# Fitting a nanobody to a sheet and helix of histidyl-tRNA synthetase

The surface this nanobody covers is a stretch of β-sheet bearing aromatic and aliphatic side chains, bordered by loops and by a helix rich in charged residues. It belongs to a histidyl-tRNA synthetase from Bacteroidota, and the sequence may represent just one domain.

Target sequence: MKYQRLSKEQFEILAEEFSKFLAVHGIDKPEWERLQSNDGDRVDELLDEFSDIIWKGVLSKVNYLENLSEHFIYLFSKEENGLELIAVEAQVAGLDLRTSEGFMWLKKNYLDDRVIYRRATKAYSEDPYIDLFELIQKGAVITKGELYLWFKDWLDKN

Starting nanobody: QVQLVESGGGLVQAGGSLRLSCAVSGRTSSIGSVGWFRQAPGKEREFVAGIRWRSGSTYVADSAKGRFTISRDNAKNSVYLQMDSLKPEDTALYYCAAQREGSTWDEPLPMVQDYWGQGTQVTVSS

Numbering runs sequentially along each chain and follows no antibody scheme. All structures and binding outcomes here are computed by a model, not measured. Each trial alters the working design, the best so far, which is initially the starting nanobody. Replacements are always in the binder, and lie in its CDR3 loop unless stated otherwise.

## Trial 1

Binder S103 and T104 graze target K122, and S103 also brushes target D131. What do S103→H and T104→S do?

Prediction: The modelled interaction gets much weaker. No reliable pose emerges, and such light original contacts do not explain the loss.

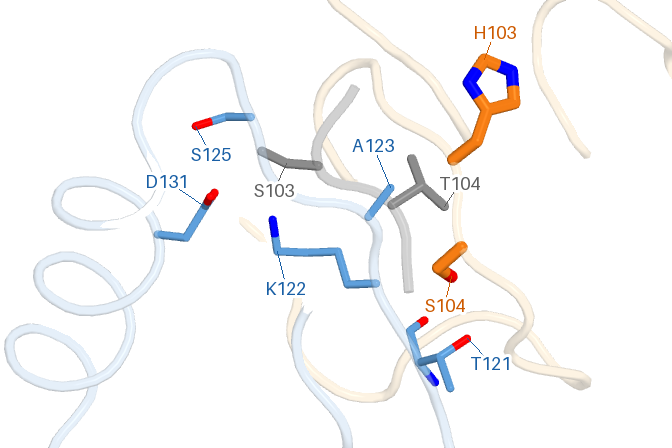
S103→H and T104→S laid onto the earlier pose, with old side chains gray, new ones orange, and target residues including K122 and D131 blue. In every panel, a dashed line is a polar contact in that particular model; the discussion ignores those that don't recur across predictions.

## Trial 2

Binder R100 forms a salt bridge with E134 on the target helix, while S103 skims target K122 and D131. How do R100→N and S103→D fare?

Prediction: The pair is expected to reduce affinity. Neutral N100 loses the bridge. D103 rests against target K122 and pairs with K138, but sits near the target's acidic D131 and E134. The lost bridge, repulsion or both may be responsible.

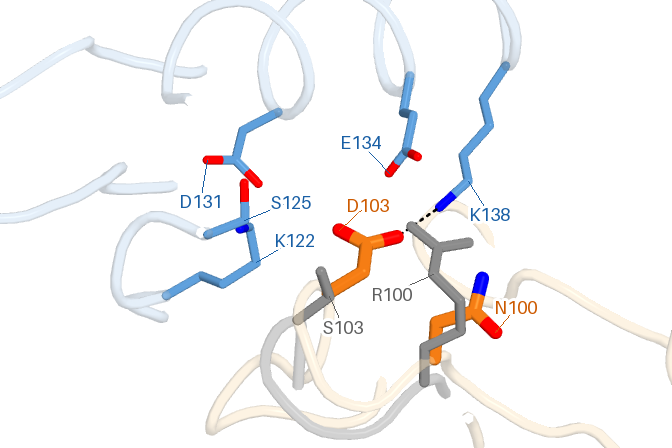
R100→N and S103→D beside target K122, D131, E134 and K138.

## Trial 3

Binder M111 lies between sheet and helix, against target N67, Y74, F76, L135, K138 and A140. What happens with M111→H?

Prediction: This variant is expected to be a weaker binder. H111 touches target F72 and Y74, with a backbone hydrogen bond to the latter, but gives up the other contacts. A rigid, polar ring probably fits here less well than flexible, nonpolar methionine.

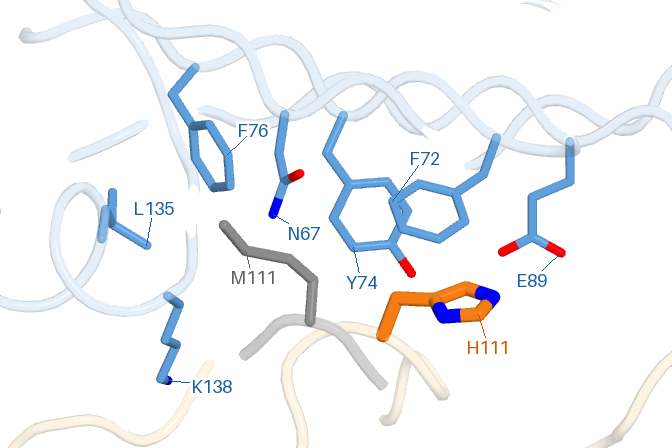
M111→H among target N67, F72, Y74, F76, L135 and K138.

## Trial 4

Binder R100 pairs with target E134. What follows from R100→K alone?

Prediction: The modelled interaction stays about the same, and the working design keeps arginine. K100 preserves the salt bridge, suggesting that either positive side chain serves. Binder S103 gains contacts with target K122 and A123, without evident benefit.

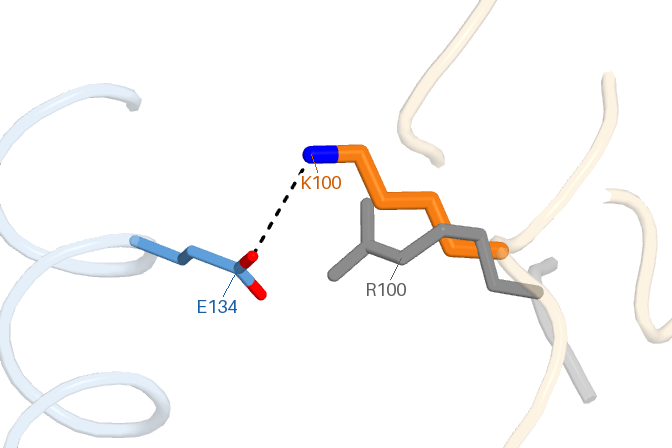
R100→K beside target E134.

## Trial 5

Binder G102 brushes target A123 and S125, and P110 grazes target Y74. Binder D106 lies against target A120 and hydrogen-bonds to T121, while D114 pairs with target K138. What comes of G102→A, D106→G, P110→S and D114→E?

Prediction: Together they are predicted to weaken binding greatly, leaving no dependable pose. Changing glycines and prolines alters backbone freedom, so the loop may lose its shape, but no single replacement can be blamed.

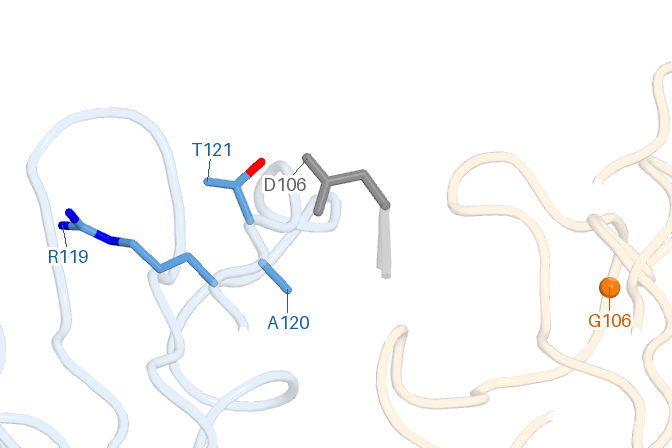
D106→G laid onto the earlier pose, by target R119, A120 and T121.

## Trial 6

Binder S103 lightly touches target K122 and D131, and binder D114 bridges to target K138. Where do S103→R and D114→G lead?

Prediction: A much weaker binder is expected, and its placement is uncertain. Removing an acid and adding a base near the target's lysines may upset the charge match.

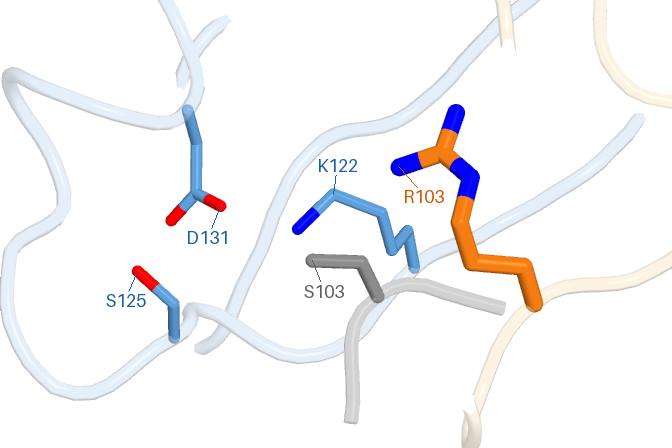
S103→R laid onto the earlier pose, near target K122, S125 and D131.

## Trial 7

Binder T104 only just reaches target K122. Does T104→R matter?

Prediction: Expected affinity hardly changes, so threonine stays. R104 merely skims target T121 and K122, which suggests that this side chain contributes little to the interface.

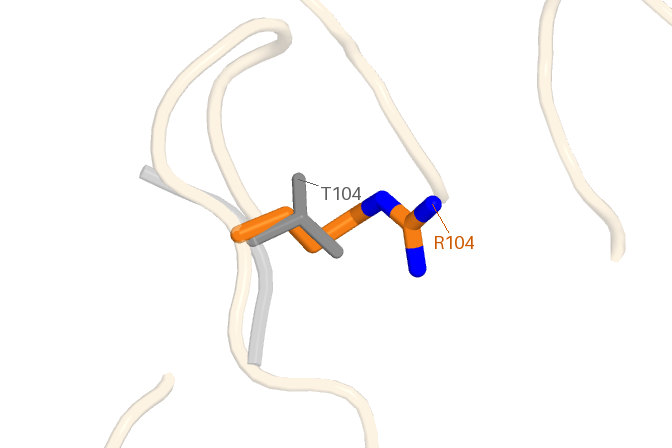
T104→R, with no target residue close enough to draw.

## Trial 8

Binder D106 rests on target A120 and T121, hydrogen-bonding to both the backbone and side chain of T121. What does D106→T bring?

Prediction: The replacement is expected to enhance affinity, and T106 enters the working design. It keeps the bonds to the backbone of target T121 but loses the other contacts, so contacts alone do not explain the gain. Threonine favors extended conformations and may suit pairing with a target strand.

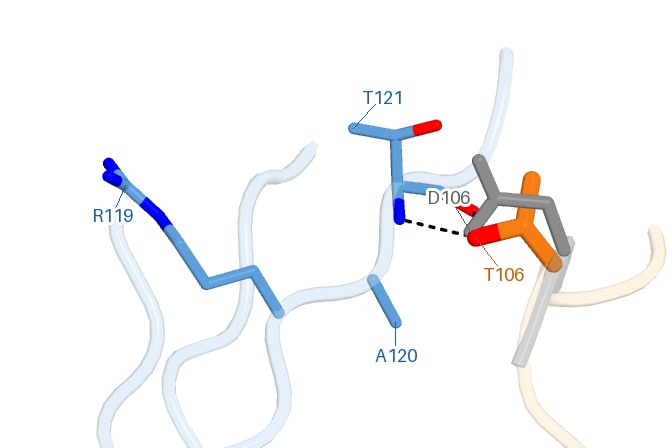
D106→T alongside target R119, A120 and T121.

## Trial 9

With T106 in place, binder M111 touches target N67, Y74, F76, K138 and A140. How does M111→H fare in this setting?

Prediction: Again the modelled interaction gets weaker. Histidine shifts to target F72 and Y74, abandoning F76 and the helix. The repeat supports the inference that methionine spans this site better.

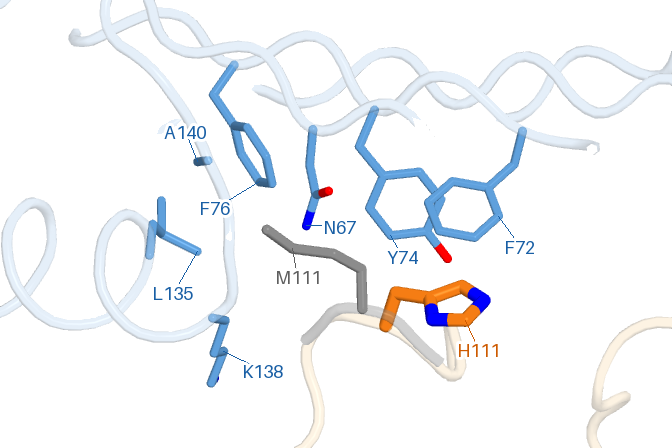
M111→H amid target N67, F72, Y74, F76, K138 and A140.

## Trial 10

Binder W105 covers target F76, L83, L85, A120 to K122, and L135. Binder P110 grazes target Y74, M111 spans sheet and helix, and V112 meets target F76 and K138. What about W105→L, P110→K, M111→W and V112→Q?

Prediction: This set is expected to reduce affinity sharply. The model finds no convincing pose, perhaps because so much nonpolar packing changes at once.

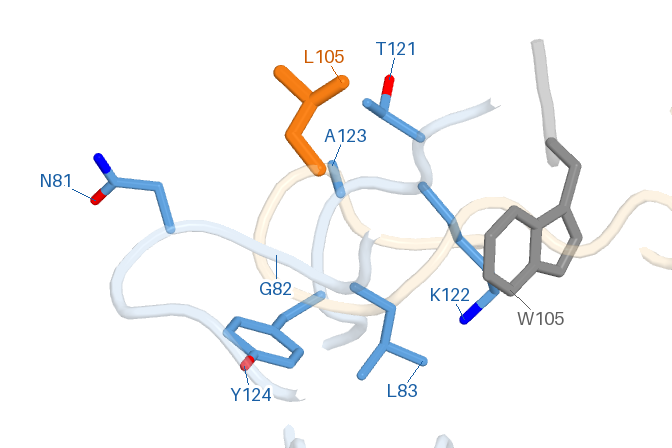
W105→L laid onto the earlier pose, near target L83, T121, K122 and Y124.

## Trial 11

Binder P110 and Q113 make only glancing contact with target Y74 and K138, respectively. What is the effect of P110→S and Q113→D?

Prediction: The modelled interaction gets far weaker, with no trustworthy pose. The old contacts offer little explanation. Proline may brace the loop, though the added charge could also be responsible.

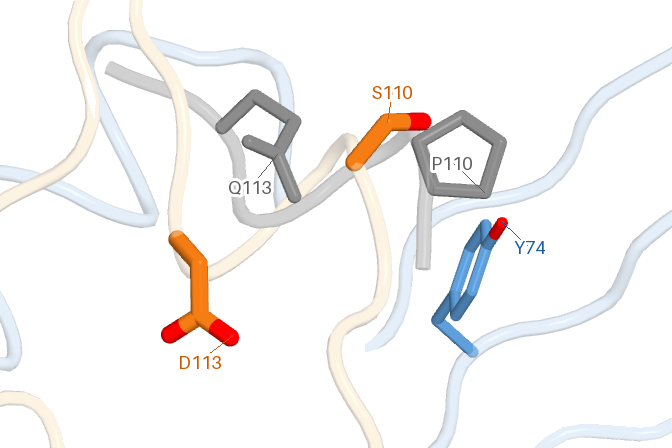
P110→S and Q113→D, shown with target Y74.

## Trial 12

Binder G56, in CDR2, has no lasting contact with the target. What does G56→D change?

Prediction: Modelled binding is essentially unchanged, and glycine remains. D56 also makes no stable contact, so its charge probably lies too far away to matter.

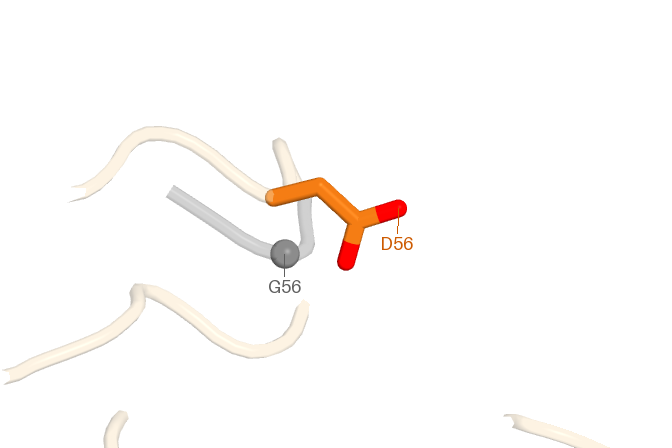
G56→D, with no target residue near enough to show.

## Trial 13

Binder S103 and P110 touch the target lightly, W105 covers the patch around target L83 and L85, and D114 pairs with target K138. How do S103→T, W105→M, P110→T and D114→S play out?

Prediction: They are predicted to weaken binding severely, and no pose is well supported. Losing the aromatic ring, the proline's rigidity or the salt bridge could each contribute.

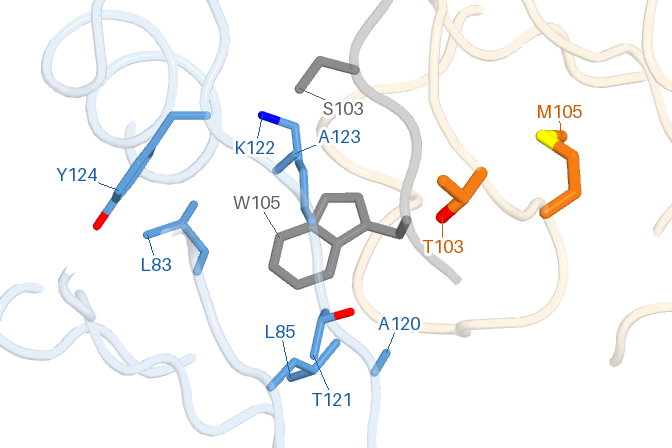
W105→M and S103→T laid onto the earlier pose, by target L83, L85, A120 and K122.

## Trial 14

Binder T106 pairs backbone to backbone with target T121. What results from T106→H?

Prediction: The variant is expected to be a far weaker binder. H106 holds no persistent contact, and binder W105 loses touch with target L135. Histidine probably disturbs the strand pairing, a reminder that side chains can matter even where the backbone makes the bonds.

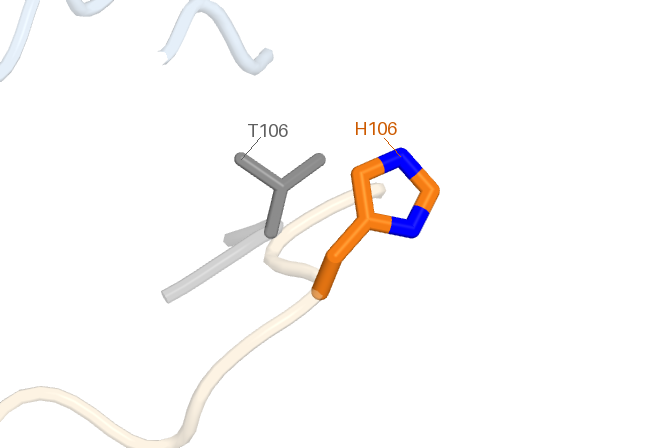
T106→H with the old binder laid onto the new pose and no target residue close enough to draw.

## Trial 15

Binder R100 bridges to target E134, while V112 touches target F76 and hydrogen-bonds through its backbone to target K138. What do R100→K and V112→L do together?

Prediction: The modelled interaction gets stronger, and both join the working design. Those contacts persist, and the longer L112 also reaches target L85. Since R100→K alone makes little difference in trial 4, leucine's added nonpolar packing is the likelier cause.

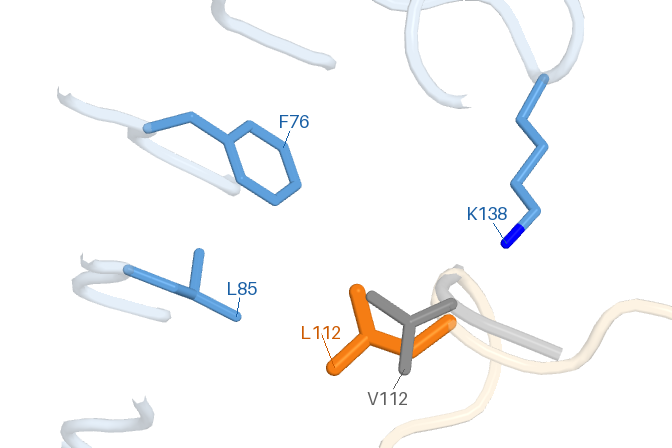
V112→L beside target F76, L85 and K138.

## Trial 16

Binder G102 now has no regular partner, S103 rests on target K122, T104 skims target T121 and K122, and L109 lies against target Y74. What follows from G102→S, S103→D, T104→I and L109→F?

Prediction: The combination is predicted to strengthen binding, and all four are carried forward. F109 spreads across target F72, Y74, L85, A87 and R118. Binder S102 gains a backbone hydrogen bond to target K122, D103 adds a salt bridge to target K138, and I104 stays peripheral. Binder L112 loses target L85. Broader packing and new polar contacts may both help, but their shares cannot be separated.

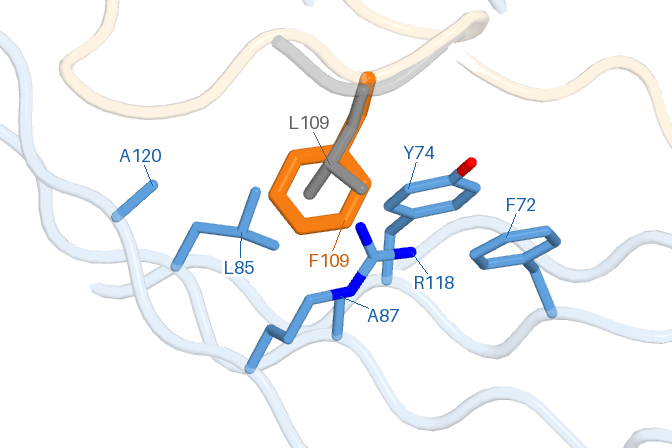
L109→F against target F72, Y74, L85, A87 and R118.

## Trial 17

Binder S102 and T106 hydrogen-bond to target K122 and T121, respectively, while binder W105 and F109 cover the sheet. Where do S102→T, W105→Y, T106→S and F109→L lead?

Prediction: They are expected to reduce affinity substantially. T102 and S106 keep the hydrogen bonds, but Y105 loses target L83, L85, A120 and L135, and L109 retains only target Y74. Reduced nonpolar coverage is a plausible cause.

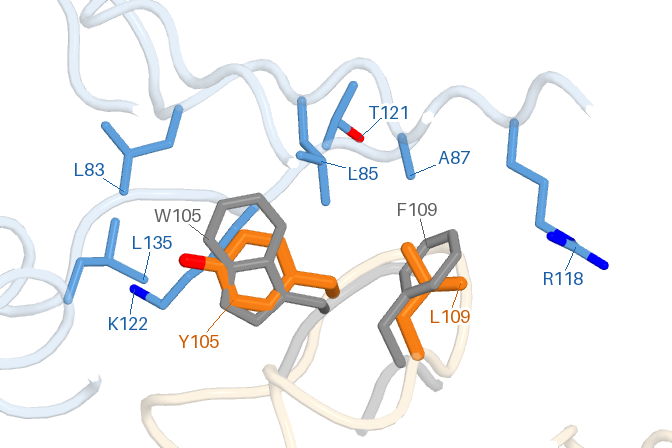
W105→Y and F109→L near target L83, L85, A87, R118 and L135.

## Trial 18

Binder D103 pairs with target K138, T106 bonds to target T121, and W105 and M111 both contact sheet and helix. What happens with D103→W, W105→V, T106→I and M111→L?

Prediction: The modelled interaction gets much weaker. W103 takes over most of the old tryptophan site, V105 touches only target A120, and L111 keeps much of methionine's packing. However, the salt bridge from binder position 103 disappears, as do the backbone bonds from 102, 106 and 112. Refilling the nonpolar patch apparently cannot offset those losses.

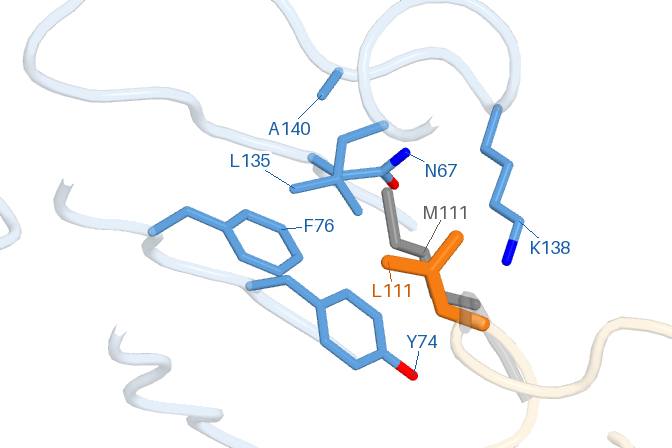
M111→L among target N67, Y74, F76 and K138.

## The resulting design and what the target asks for

The best design overall comes from trial 16 and is expected to be a far stronger binder than the start. It carries R100→K, G102→S, S103→D, T104→I, D106→T, L109→F and V112→L.

Final sequence: QVQLVESGGGLVQAGGSLRLSCAVSGRTSSIGSVGWFRQAPGKEREFVAGIRWRSGSTYVADSAKGRFTISRDNAKNSVYLQMDSLKPEDTALYYCAAQKESDIWTEPFPMLQDYWGQGTQVTVSS

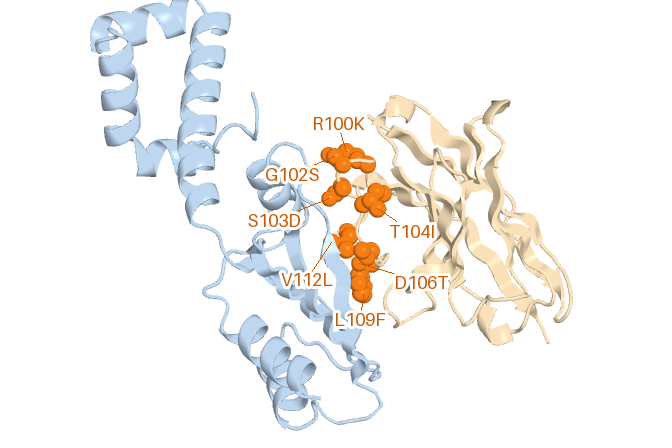
The whole final complex, with the target pale blue, the binder pale orange and side chains that differ from the start as orange spheres.

The predictions favor a CDR3 that covers the target's sheet with large nonpolar side chains: tryptophan at 105, phenylalanine at 109, flexible methionine at 111 and leucine at 112. They also favor threonine at 106, pairing its backbone with target T121. The preferences at 106 and 111 rest on single replacements, while the others are inferred from combinations.

Around this core, the favored design matches the helix's charges, with a positive residue at 100 facing target E134 and acids at 103 and 114 facing target K138. Binder S102 adds a backbone bond to target K122, and framework E44, never varied, hydrogen-bonds to the target loop from S69 to H71. Binder positions 56 and 104 appear more tolerant.

The predictions disfavor histidine at 106 or 111, along with combinations that shrink W105, replace P110 or remove the acid at 114.